Researcher: The target is the protein component of bacterial ribonuclease P: MFRASLKIKNKIACNEMKRNHSLKVSPPLAKETKIISLKSKDFDSFFKKARRKSSTVAVFYIKTNALQHPRLGMIVKKSYIKSAVKRNKIKRIIREQFRTRIKKWVGYDLIVFVNKPKNKEAMDSFKTDLEKQWLHLENLHR

The starting minibinder is: EIDEDGNTRRYRIGPFRVLAIRIEDDEPDREDYYFRVDDEATGTTAYFLVALVAGRPIRADPIHDDVKSPEGLRRMLDVVRRIARELYAEFLQ

Computed backbone of the complex, before any changes:
């Protein structure tokens, strides 16, 4: 759950907080960090034109769209990751990393399919490994 | 029943209508397929991703569904696995 709703404050308010307050950058931007989801009704058209990009930690399916924003789907299988706490943590990591790069992905729909972790070390490094995958994909799409 | 798209196939197997889509990728050692299965008898739908490595199905995973019966979902999965084997043979051509 992104804390934005109970925090519109996005950690910082326009009023006297620092700088940003300046970061107001700004209050409207907190609203622009909402992530628009892909829904199952969109899957047929999505997968018909999507391309697959794999890494150790996840498979990204990527399709162009004609919207003014990206859309994100996430697949975190219970059969791969039994703990609901771990699945929720993984989803949070994906959303947080995606929020920092939404502008780079305007015009694209994505589905992130999380692979079964090979071992505990793979789970421990998931955040770092997924960040590397985002950066790699962004270099390919330049 | 086969659609005109070279990557899309449609099947009717008993109460199931199946849409199968081969997903384009840059990695030749793995093929991914998307499936949608509509069960006309129960009005339910399930969606699957299937991966093959070296032509062998290694996973067939439901990714979303409104099917309430575990047995119903298993029957759909069995159909999807069978179709995936047929698609592999067909695309080897």
């Amino acid at each position: 759950m992104f804390r934005a709703s109970l925090k519109i404050k996005n950690k910082i308010a326009c009023n006297e907080m620092k700088r940003n307050h300046s970061l107001k950058v700004s209050p409207p931007l907190a609203k622009e960090t909402k992530i628009i989801s892909l829904k199952s009704k969109d899957f047929d058209s999505f997968f018909k034109k999507a391309r697959r990009k794999s890494s150790t930690v996840a498979v990204f399916y990527i399709k162009t769209n004609a919207l003014q924003h990206p859309r994100l789907g996430m697949i975190v299988k219970k059969s791969y990751i039994k703990s609901a706490v771990k699945r929720n943590k993984i989803k949070r990591i994906i959303r947080e990393q995606f929020r920092t790069r939404i502008k780079k992905w305007v015009g694209y729909d994505l589905i992130v399919f999380v692979n079964k972790p090979k071992n505990k070390e793979a789970m421990d490094s998931f955040k770092t490994d997924l960040e590397k995958q985002w950066l790699h994909l962004e270099n390919l799409h330049r | 029943e086969i659609d005109e798209d070279g990557n899309t196939r449609r099947y009717r197997i008993g109460p199931f209508r199946v849409l199968a889509i081969r997903i384009e990728d840059d990695e030749p050692d793995r093929e991914d397929y998307y499936f949608r299965v509509d069960d006309e008898a129960t009005g339910t739908t399930a969606y699957f991703l299937v991966a093959l490595v070296a032509g062998r199905p290694i996973r067939a995973d439901p990714i979303h569904d409104d099917v309430k019966s575990p047995e119903g979902l298993r029957r759909m999965l069995d159909v999807v696995r069978r179709i995936a084997r047929e698609l592999y043979a067909e695309f080897l051509q």

How does it sit on the target?

Modeller: The structures and outcomes here all come from computer prediction, not laboratory measurement. The binder lays its strands against a target helix and neighbouring strands. Binder I23, Y34, Y47, L49 and I63 cover a hydrophobic patch formed by target F43, F47, Y61, I75 and F113. Binder Y34 and R36 engage target D44, while the acidic binder loop from E24 to E27 meets target R51, R52 and K53.

Researcher: Is binding gained or reduced with E24Q+Y47D?

Modeller: Neither; predicted binding is about unchanged. In the binder's loop, Q24 keeps the backbone hydrogen bond to target R52 and adds a hydrogen bond to R51. Binder D47 still touches target F43 but loses the tyrosine's contact with S40. Gains and losses may cancel, and the starting design stays.

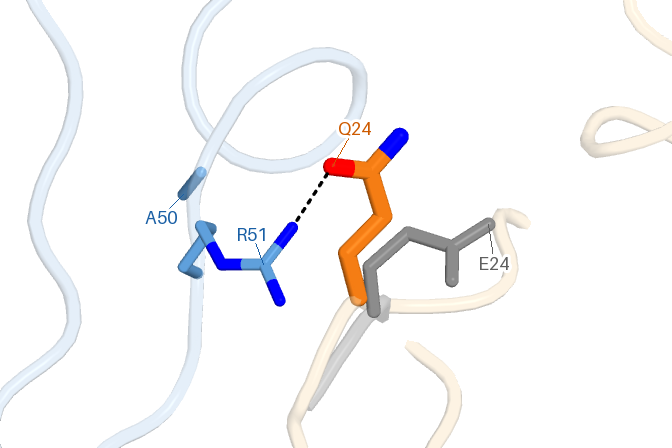
E24Q near target A50 and R51, with the old side chain gray, the new one orange and target residues blue. Each close-up shows one of several predicted models, with close polar atoms joined by dashes; a bond that most other predictions lack is treated as absent in the text.

Researcher: Is I21W+Y34I+R59L+H64S neutral for binding?

Modeller: No, it is predicted to be highly detrimental. Binder W21 reaches more of the target helix, but I34 retains only target F47, giving up the tyrosine's packing against F43 and hydrogen bond to D44. Binder L59 and S64 make little contact. Losing the ring and hydroxyl at 34 is a plausible cause, though it isn't isolated.

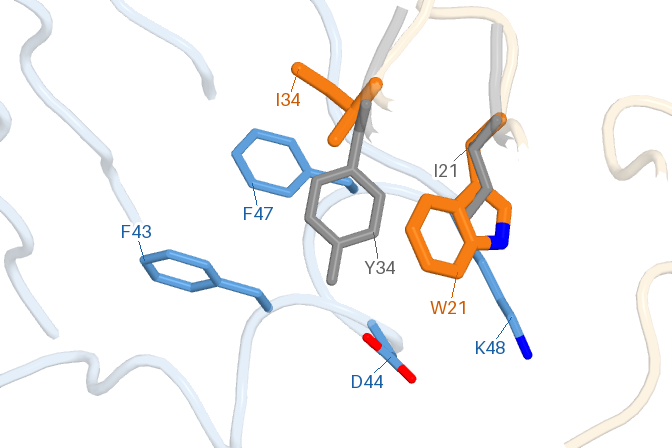
I21W and Y34I beside target F43, D44, F47 and K48.

Researcher: Does the E27N+D32R+L49K+I63V candidate lose affinity?

Modeller: Yes, predicted affinity falls sharply, and no reliable pose emerges. Binder E27 and D32 ordinarily form salt bridges with target R52; one charge is now removed and the other reversed. L49K also puts a charge where leucine meets target F47, Y61 and F113. Either disruption could be costly.

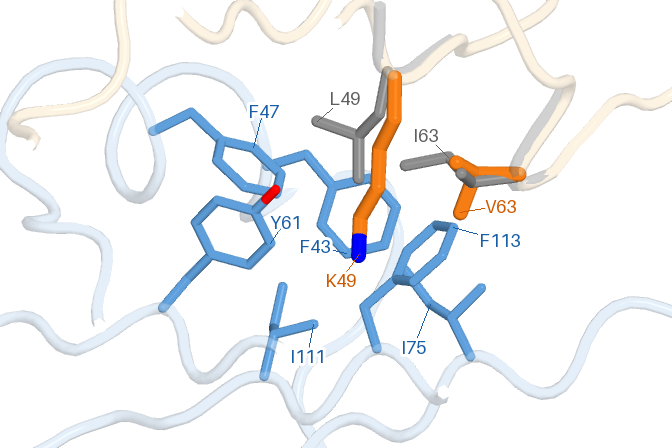
L49K and I63V laid onto the earlier pose, near target F43, F47, Y61, I75 and F113.

Researcher: Does I21L+R36K weaken or strengthen the association?

Modeller: It weakens the modelled association. Binder L21 keeps target K48 and adds F47, while binder K36 preserves arginine's salt bridge to target D44. These contacts don't explain the loss.

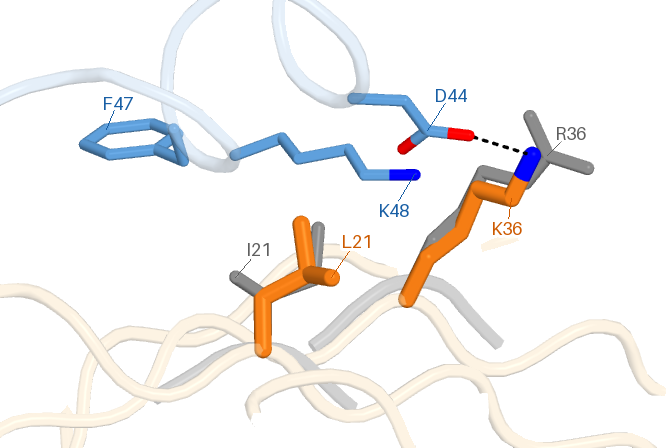
I21L and R36K with target D44, F47 and K48.

Researcher: Is I21Q+L49I+R59K+D61E favourable or unfavourable for binding?

Modeller: Neither; the prediction looks neutral. Binder Q21 hydrogen-bonds to the target backbone at D44 and K48. The longer binder E61 reaches target S79 and, like binder K59, F113. Binder I49 stays against target F47 and F113 but loses Y61. A similar aliphatic residue seems acceptable at 49 in this combination.

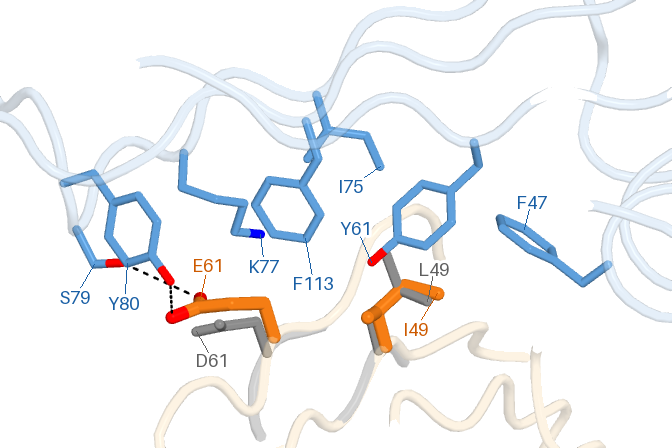
D61E and L49I among target F47, Y61, K77, S79, Y80 and F113.

Researcher: Does D25N+R36H bind more tightly or more loosely than the starting design?

Modeller: More tightly, by prediction, so both changes carry forward into the best design so far. In the loop, binder N25 still rests against target R52, without the salt bridge. On strand 4, binder H36 trades a salt bridge to target D44 for a hydrogen bond. Elsewhere, binder N7 bonds to the backbone of target K48, and binder I21 and E24 gain packing against target F47 and R51, respectively. A better fit may outweigh the lost charge pairs, but neither change can take sole credit.

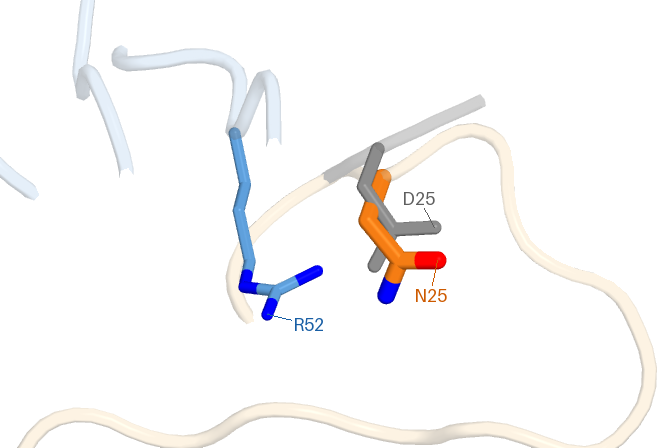
D25N beside target R52.

Researcher: Is binding gained or reduced with E24Y+R30K+H36Y+P62S on that design?

Modeller: Predicted binding is greatly reduced. Binder Y24 keeps the backbone bond to target R52 but cannot make glutamate's salt bridge with R51. Binder Y36 loses histidine's hydrogen bond to target D44, and binder K30 only grazes target R52. Weaker contact at both the helix and the basic patch may be responsible.

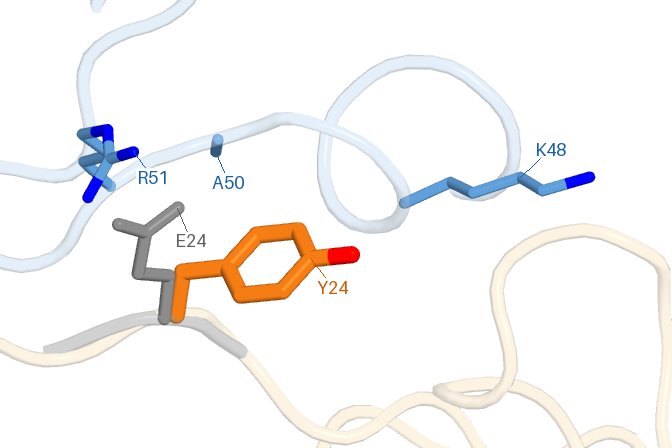
E24Y with target K48, A50 and R51.

Researcher: Is E24Q+R30E+Y47S+H64D neutral as far as binding goes?

Modeller: No, it is computed to be detrimental. Binder E30 replaces a like-charge pairing with a salt bridge to target R52, but binder E27 loses its own bridge there, and Q24 loses the one to target R51. The small binder S47 gives up target S40 and F43. These losses apparently outweigh the gains, which include a hydrogen bond from binder D64 to target S40.

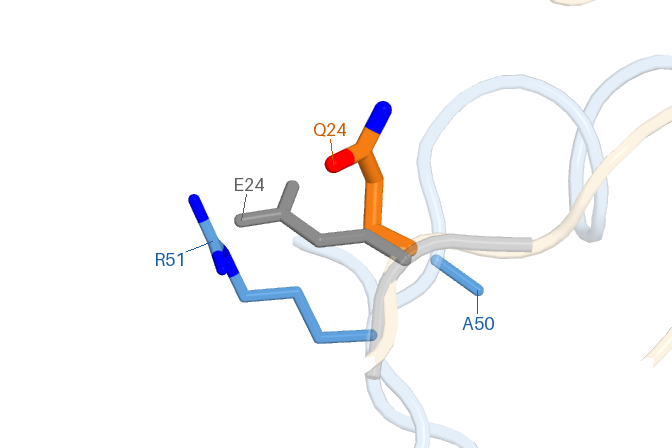
E24Q next to target A50 and R51.

Researcher: Does the I2V+P62V candidate lose affinity?

Modeller: No, predicted affinity is preserved. Neither residue at binder position 2 makes lasting contact, and valine at 62 only brushes target K77, as proline does. Both substitutions look peripheral, and the best design so far stays.

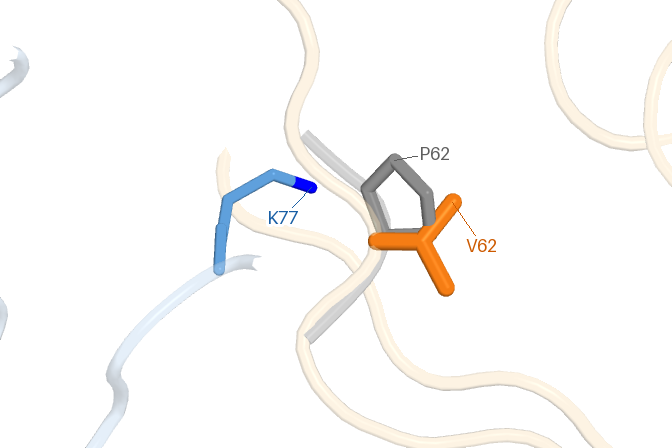
P62V beside target K77.

Researcher: Does E24D+R30E+Y34K+L49Y weaken or strengthen the association?

Modeller: It greatly weakens the predicted association, leaving the binder's placement uncertain. Y34K puts a charge where a ring lies against target F43 and F47, and L49Y may crowd the target's aromatic patch. Both are inferences from the old contacts.

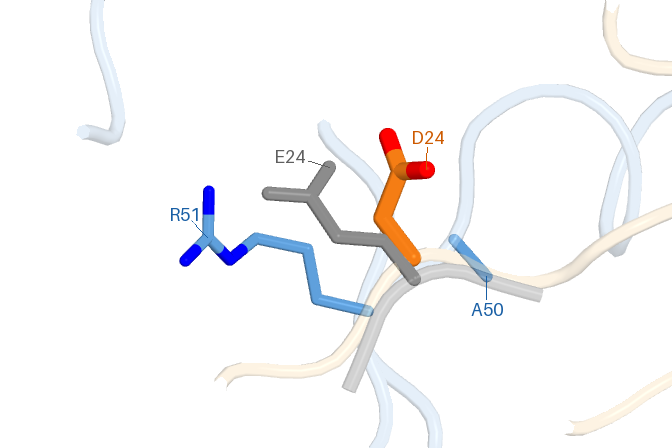
E24D laid onto the earlier pose, near target A50 and R51.

Researcher: Is I23V+E24K+D26A+L49E favourable or unfavourable?

Modeller: Strongly unfavourable for predicted binding, with no dependable pose. E24K and D26A remove the acids paired with target R51 and K53. L49E brings a carboxylate to the aromatic patch, where shedding its water would probably be costly, and I23V shortens another side chain covering that patch.

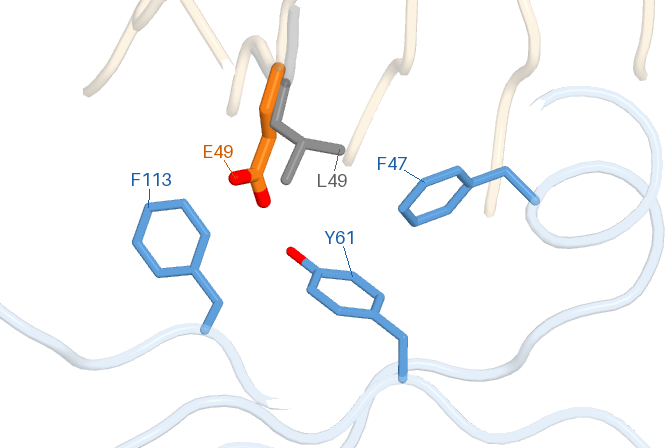
L49E laid onto the earlier pose, among target F47, Y61 and F113.

Researcher: Does L19M+N25E+Y47E+R59E bind more tightly or more loosely than the best design so far?

Modeller: Far more loosely, according to the prediction. Binder E25 gains a salt bridge to target R52, while binder M19 and E59 keep the existing contacts. Binder E47 hydrogen-bonds to target S40, but loses F43 and sits near the negative D44. Repulsion may contribute; the shorter aspartate, tolerated earlier at 47, shows no such close approach.

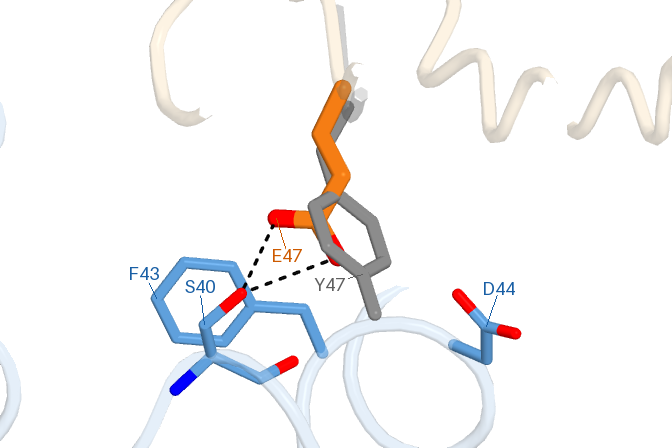
Y47E with target S40, F43 and D44.

Researcher: Is binding gained or reduced with N25L+L49K+D61E+H64F?

Modeller: Expected binding is sharply reduced, and the pose is too uncertain to read. Lysine again replaces the binder leucine facing target F47, Y61 and F113. That makes L49K a suspect, particularly as D61E also appears in a neutral candidate, but the other changes could contribute.

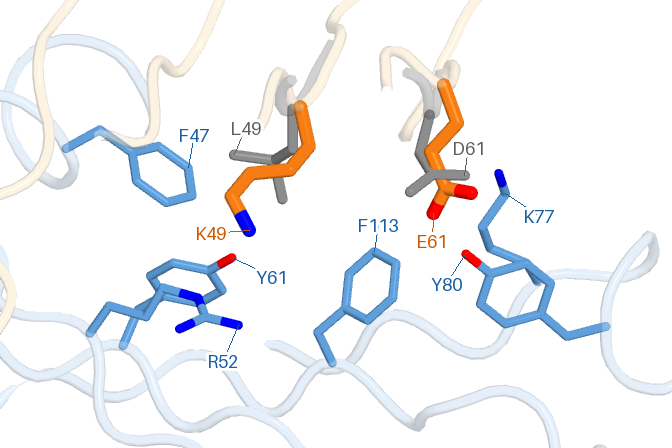
L49K and D61E laid onto the earlier pose, near target F47, Y61, K77, Y80 and F113.

Researcher: Is R30H+Y34F+R59K+I63R neutral for binding?

Modeller: No, it is predicted to be very damaging, with no trustworthy placement. I63R puts a long, charged side chain where isoleucine meets target F43, I75 and F113. Y34F removes the hydroxyl that can bond to target D44. Either could matter.

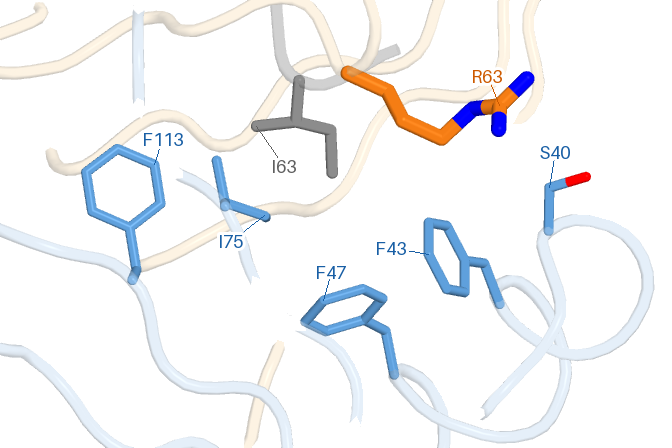
I63R among target S40, F43, F47, I75 and F113.

Researcher: Does the R30E+Y34F+Y47G+L49F candidate lose affinity?

Modeller: Yes, much of the predicted affinity is lost, and no clear pose remains. Glycine at binder 47 removes the side chain covering target S40 and F43 and may destabilise its strand. Binder F34 lacks the hydroxyl for target D44, and binder F49 may be too bulky for leucine's place.

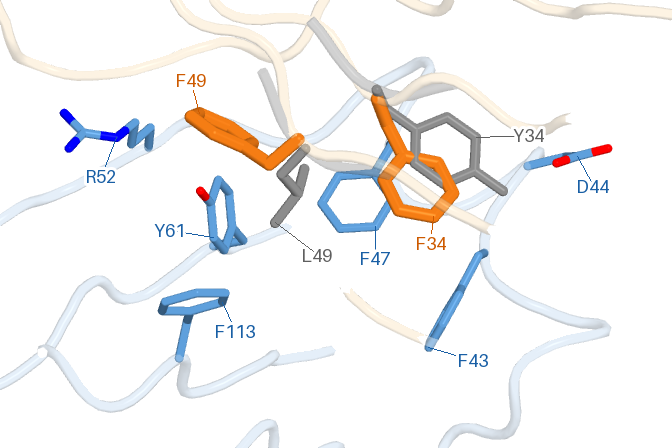
Y34F and L49F laid onto the earlier pose, with target F43, D44, F47, Y61 and F113.

Researcher: Does E24A+R59P+D61V+P62V weaken or strengthen the association?

Modeller: It does neither in the prediction, so it isn't carried forward. Binder A24 loses the salt bridge to target R51 but keeps the backbone bond to R52. Binder P59 and V61 give up hydrogen bonds to target Y80. V61 also loses the salt bridge to target K77 while still lying against K77 and F113. These polar side-chain contacts seem dispensable here, perhaps helped by new packing of binder I63 against target F47.

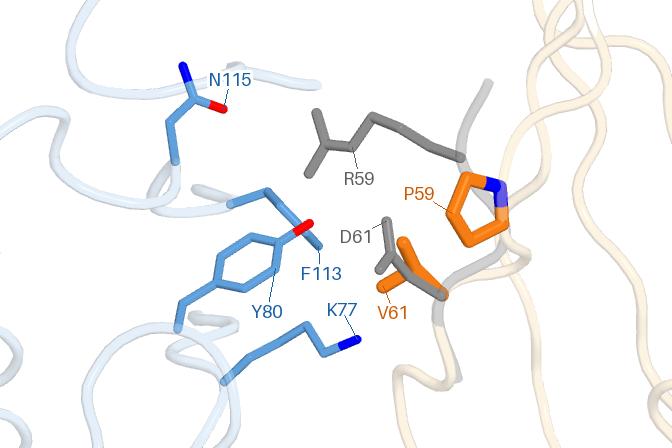
D61V and R59P near target K77, Y80, F113 and N115.

Researcher: Is Y47R+P62L favourable or unfavourable for binding?

Modeller: It is predicted to be very unfavourable, and the binder adopts a different pose. Binder R47 leaves target S40 and F43 and only skims Y61, while binder L62 ends up grazing target I36 and S37. The contacts don't reveal which change drives the move.

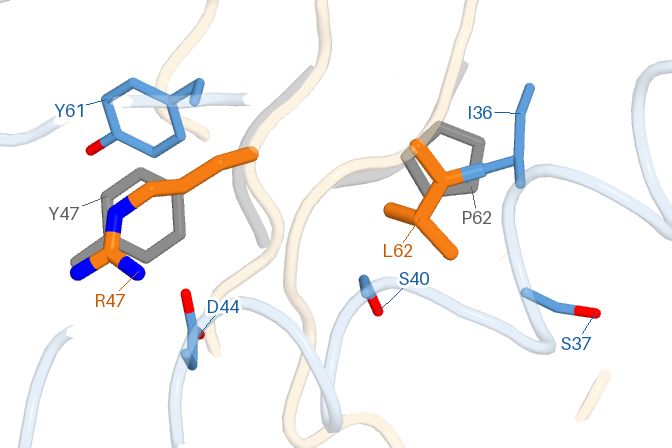
Y47R and P62L with the old binder laid onto the new pose, near target I36, S37, S40, D44 and Y61.

Researcher: Does D3E+Y47R+P62V+R74Q bind more tightly or more loosely than the best design so far?

Modeller: More tightly, as modelled, and all these changes carry forward. Binder R47 retains tyrosine's packing against target S40 and F43 and adds a hydrogen bond to the S40 backbone. Binder H64 also gains a hydrogen bond to target S40. Binder E3 and Q74 make no persistent contact, and V62 hardly reaches target K77.

Arginine's aliphatic stem and polar tip plausibly suit this spot. Since it fares badly alongside P62L, however, any benefit seems to depend on the accompanying changes.

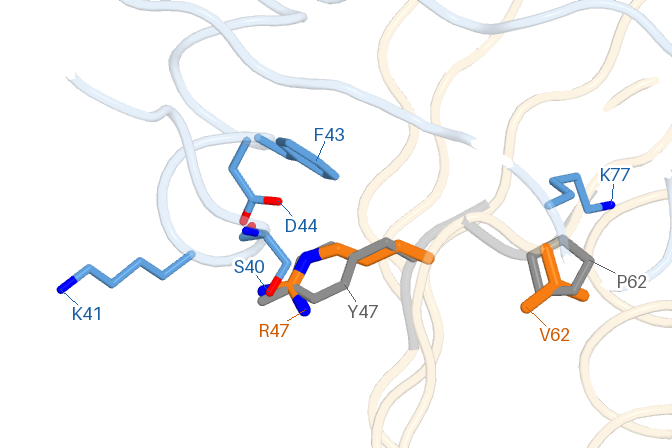
Y47R and P62V with target S40, K41, F43, D44 and K77.

Researcher: Is binding gained or reduced with I21K+I23M+D26E+R30Y on that design?

Modeller: Predicted binding is greatly reduced, and the pose shifts. Binder K21 and Y30 gain hydrogen bonds to target D44 and R52, respectively, and binder E26 keeps the salt bridge to target K53. But binder M23 loses target Y61, and binder E24 and N25 lose their backbone bond and packing with target R52. The new bonds apparently cannot make up for unseating the loop.

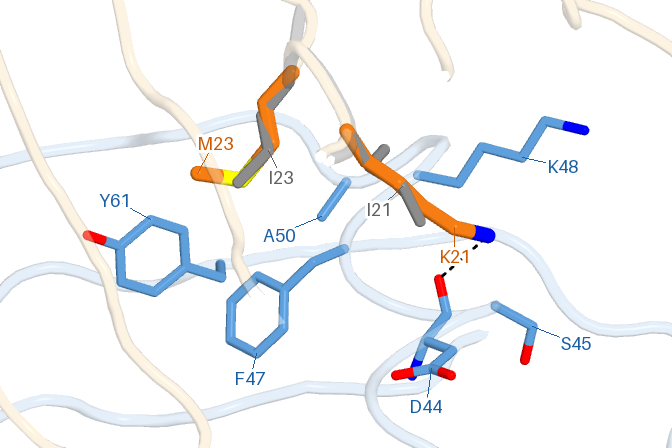
I21K and I23M with the old binder laid onto the new pose, near target D44, F47, K48 and Y61.

Researcher: Which design is best overall?

Modeller: The one carrying D3E+D25N+R36H+Y47R+P62V+R74Q, which is predicted to bind far better than the start and has a confidently modelled interface. Its sequence is: EIEEDGNTRRYRIGPFRVLAIRIENDEPDREDYYFHVDDEATGTTARFLVALVAGRPIRADVIHDDVKSPEGLQRMLDVVRRIARELYAEFLQ

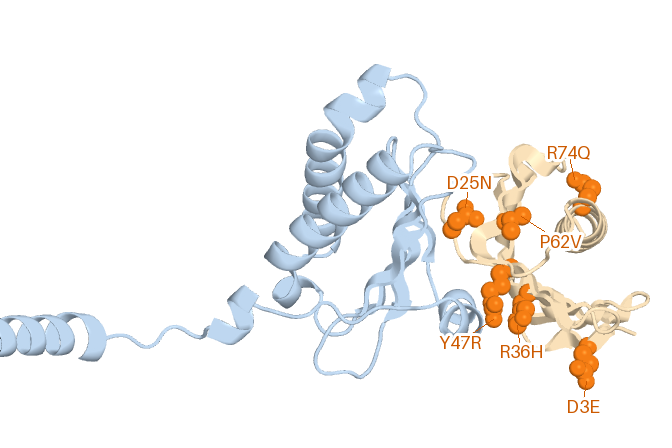
The whole final complex, with the target pale blue, the binder pale orange and side chains that differ from the start as orange spheres.

Researcher: What does this target want from a binder?

Modeller: The predictions favour aliphatic residues at binder 23, 49 and 63, covering target F43, F47, Y61 and I75, and tyrosine at binder 34, which both packs there and bonds to target D44. Along the target helix, the preferred combination has binder H36 bonding to target D44, and binder R47 and H64 bonding to target S40, with valine at binder 62.

They also favour a loop seated against the target's basic strand. The backbone of binder 24 pairs with target R52, while acids at binder 26, 27 and 32 meet target K53 and R52. The side chains at binder 24, 59 and 61 look more forgiving.

Because the changes come in groups, rules for single positions remain inferences. The predictions argue against charges or aromatic rings at binder 49, arginine at 63, glutamate at 47, replacing Y34, and pairing R47 with L62. They favour preserving the hydrophobic packing and the loop's backbone bond over adding salt bridges at their expense.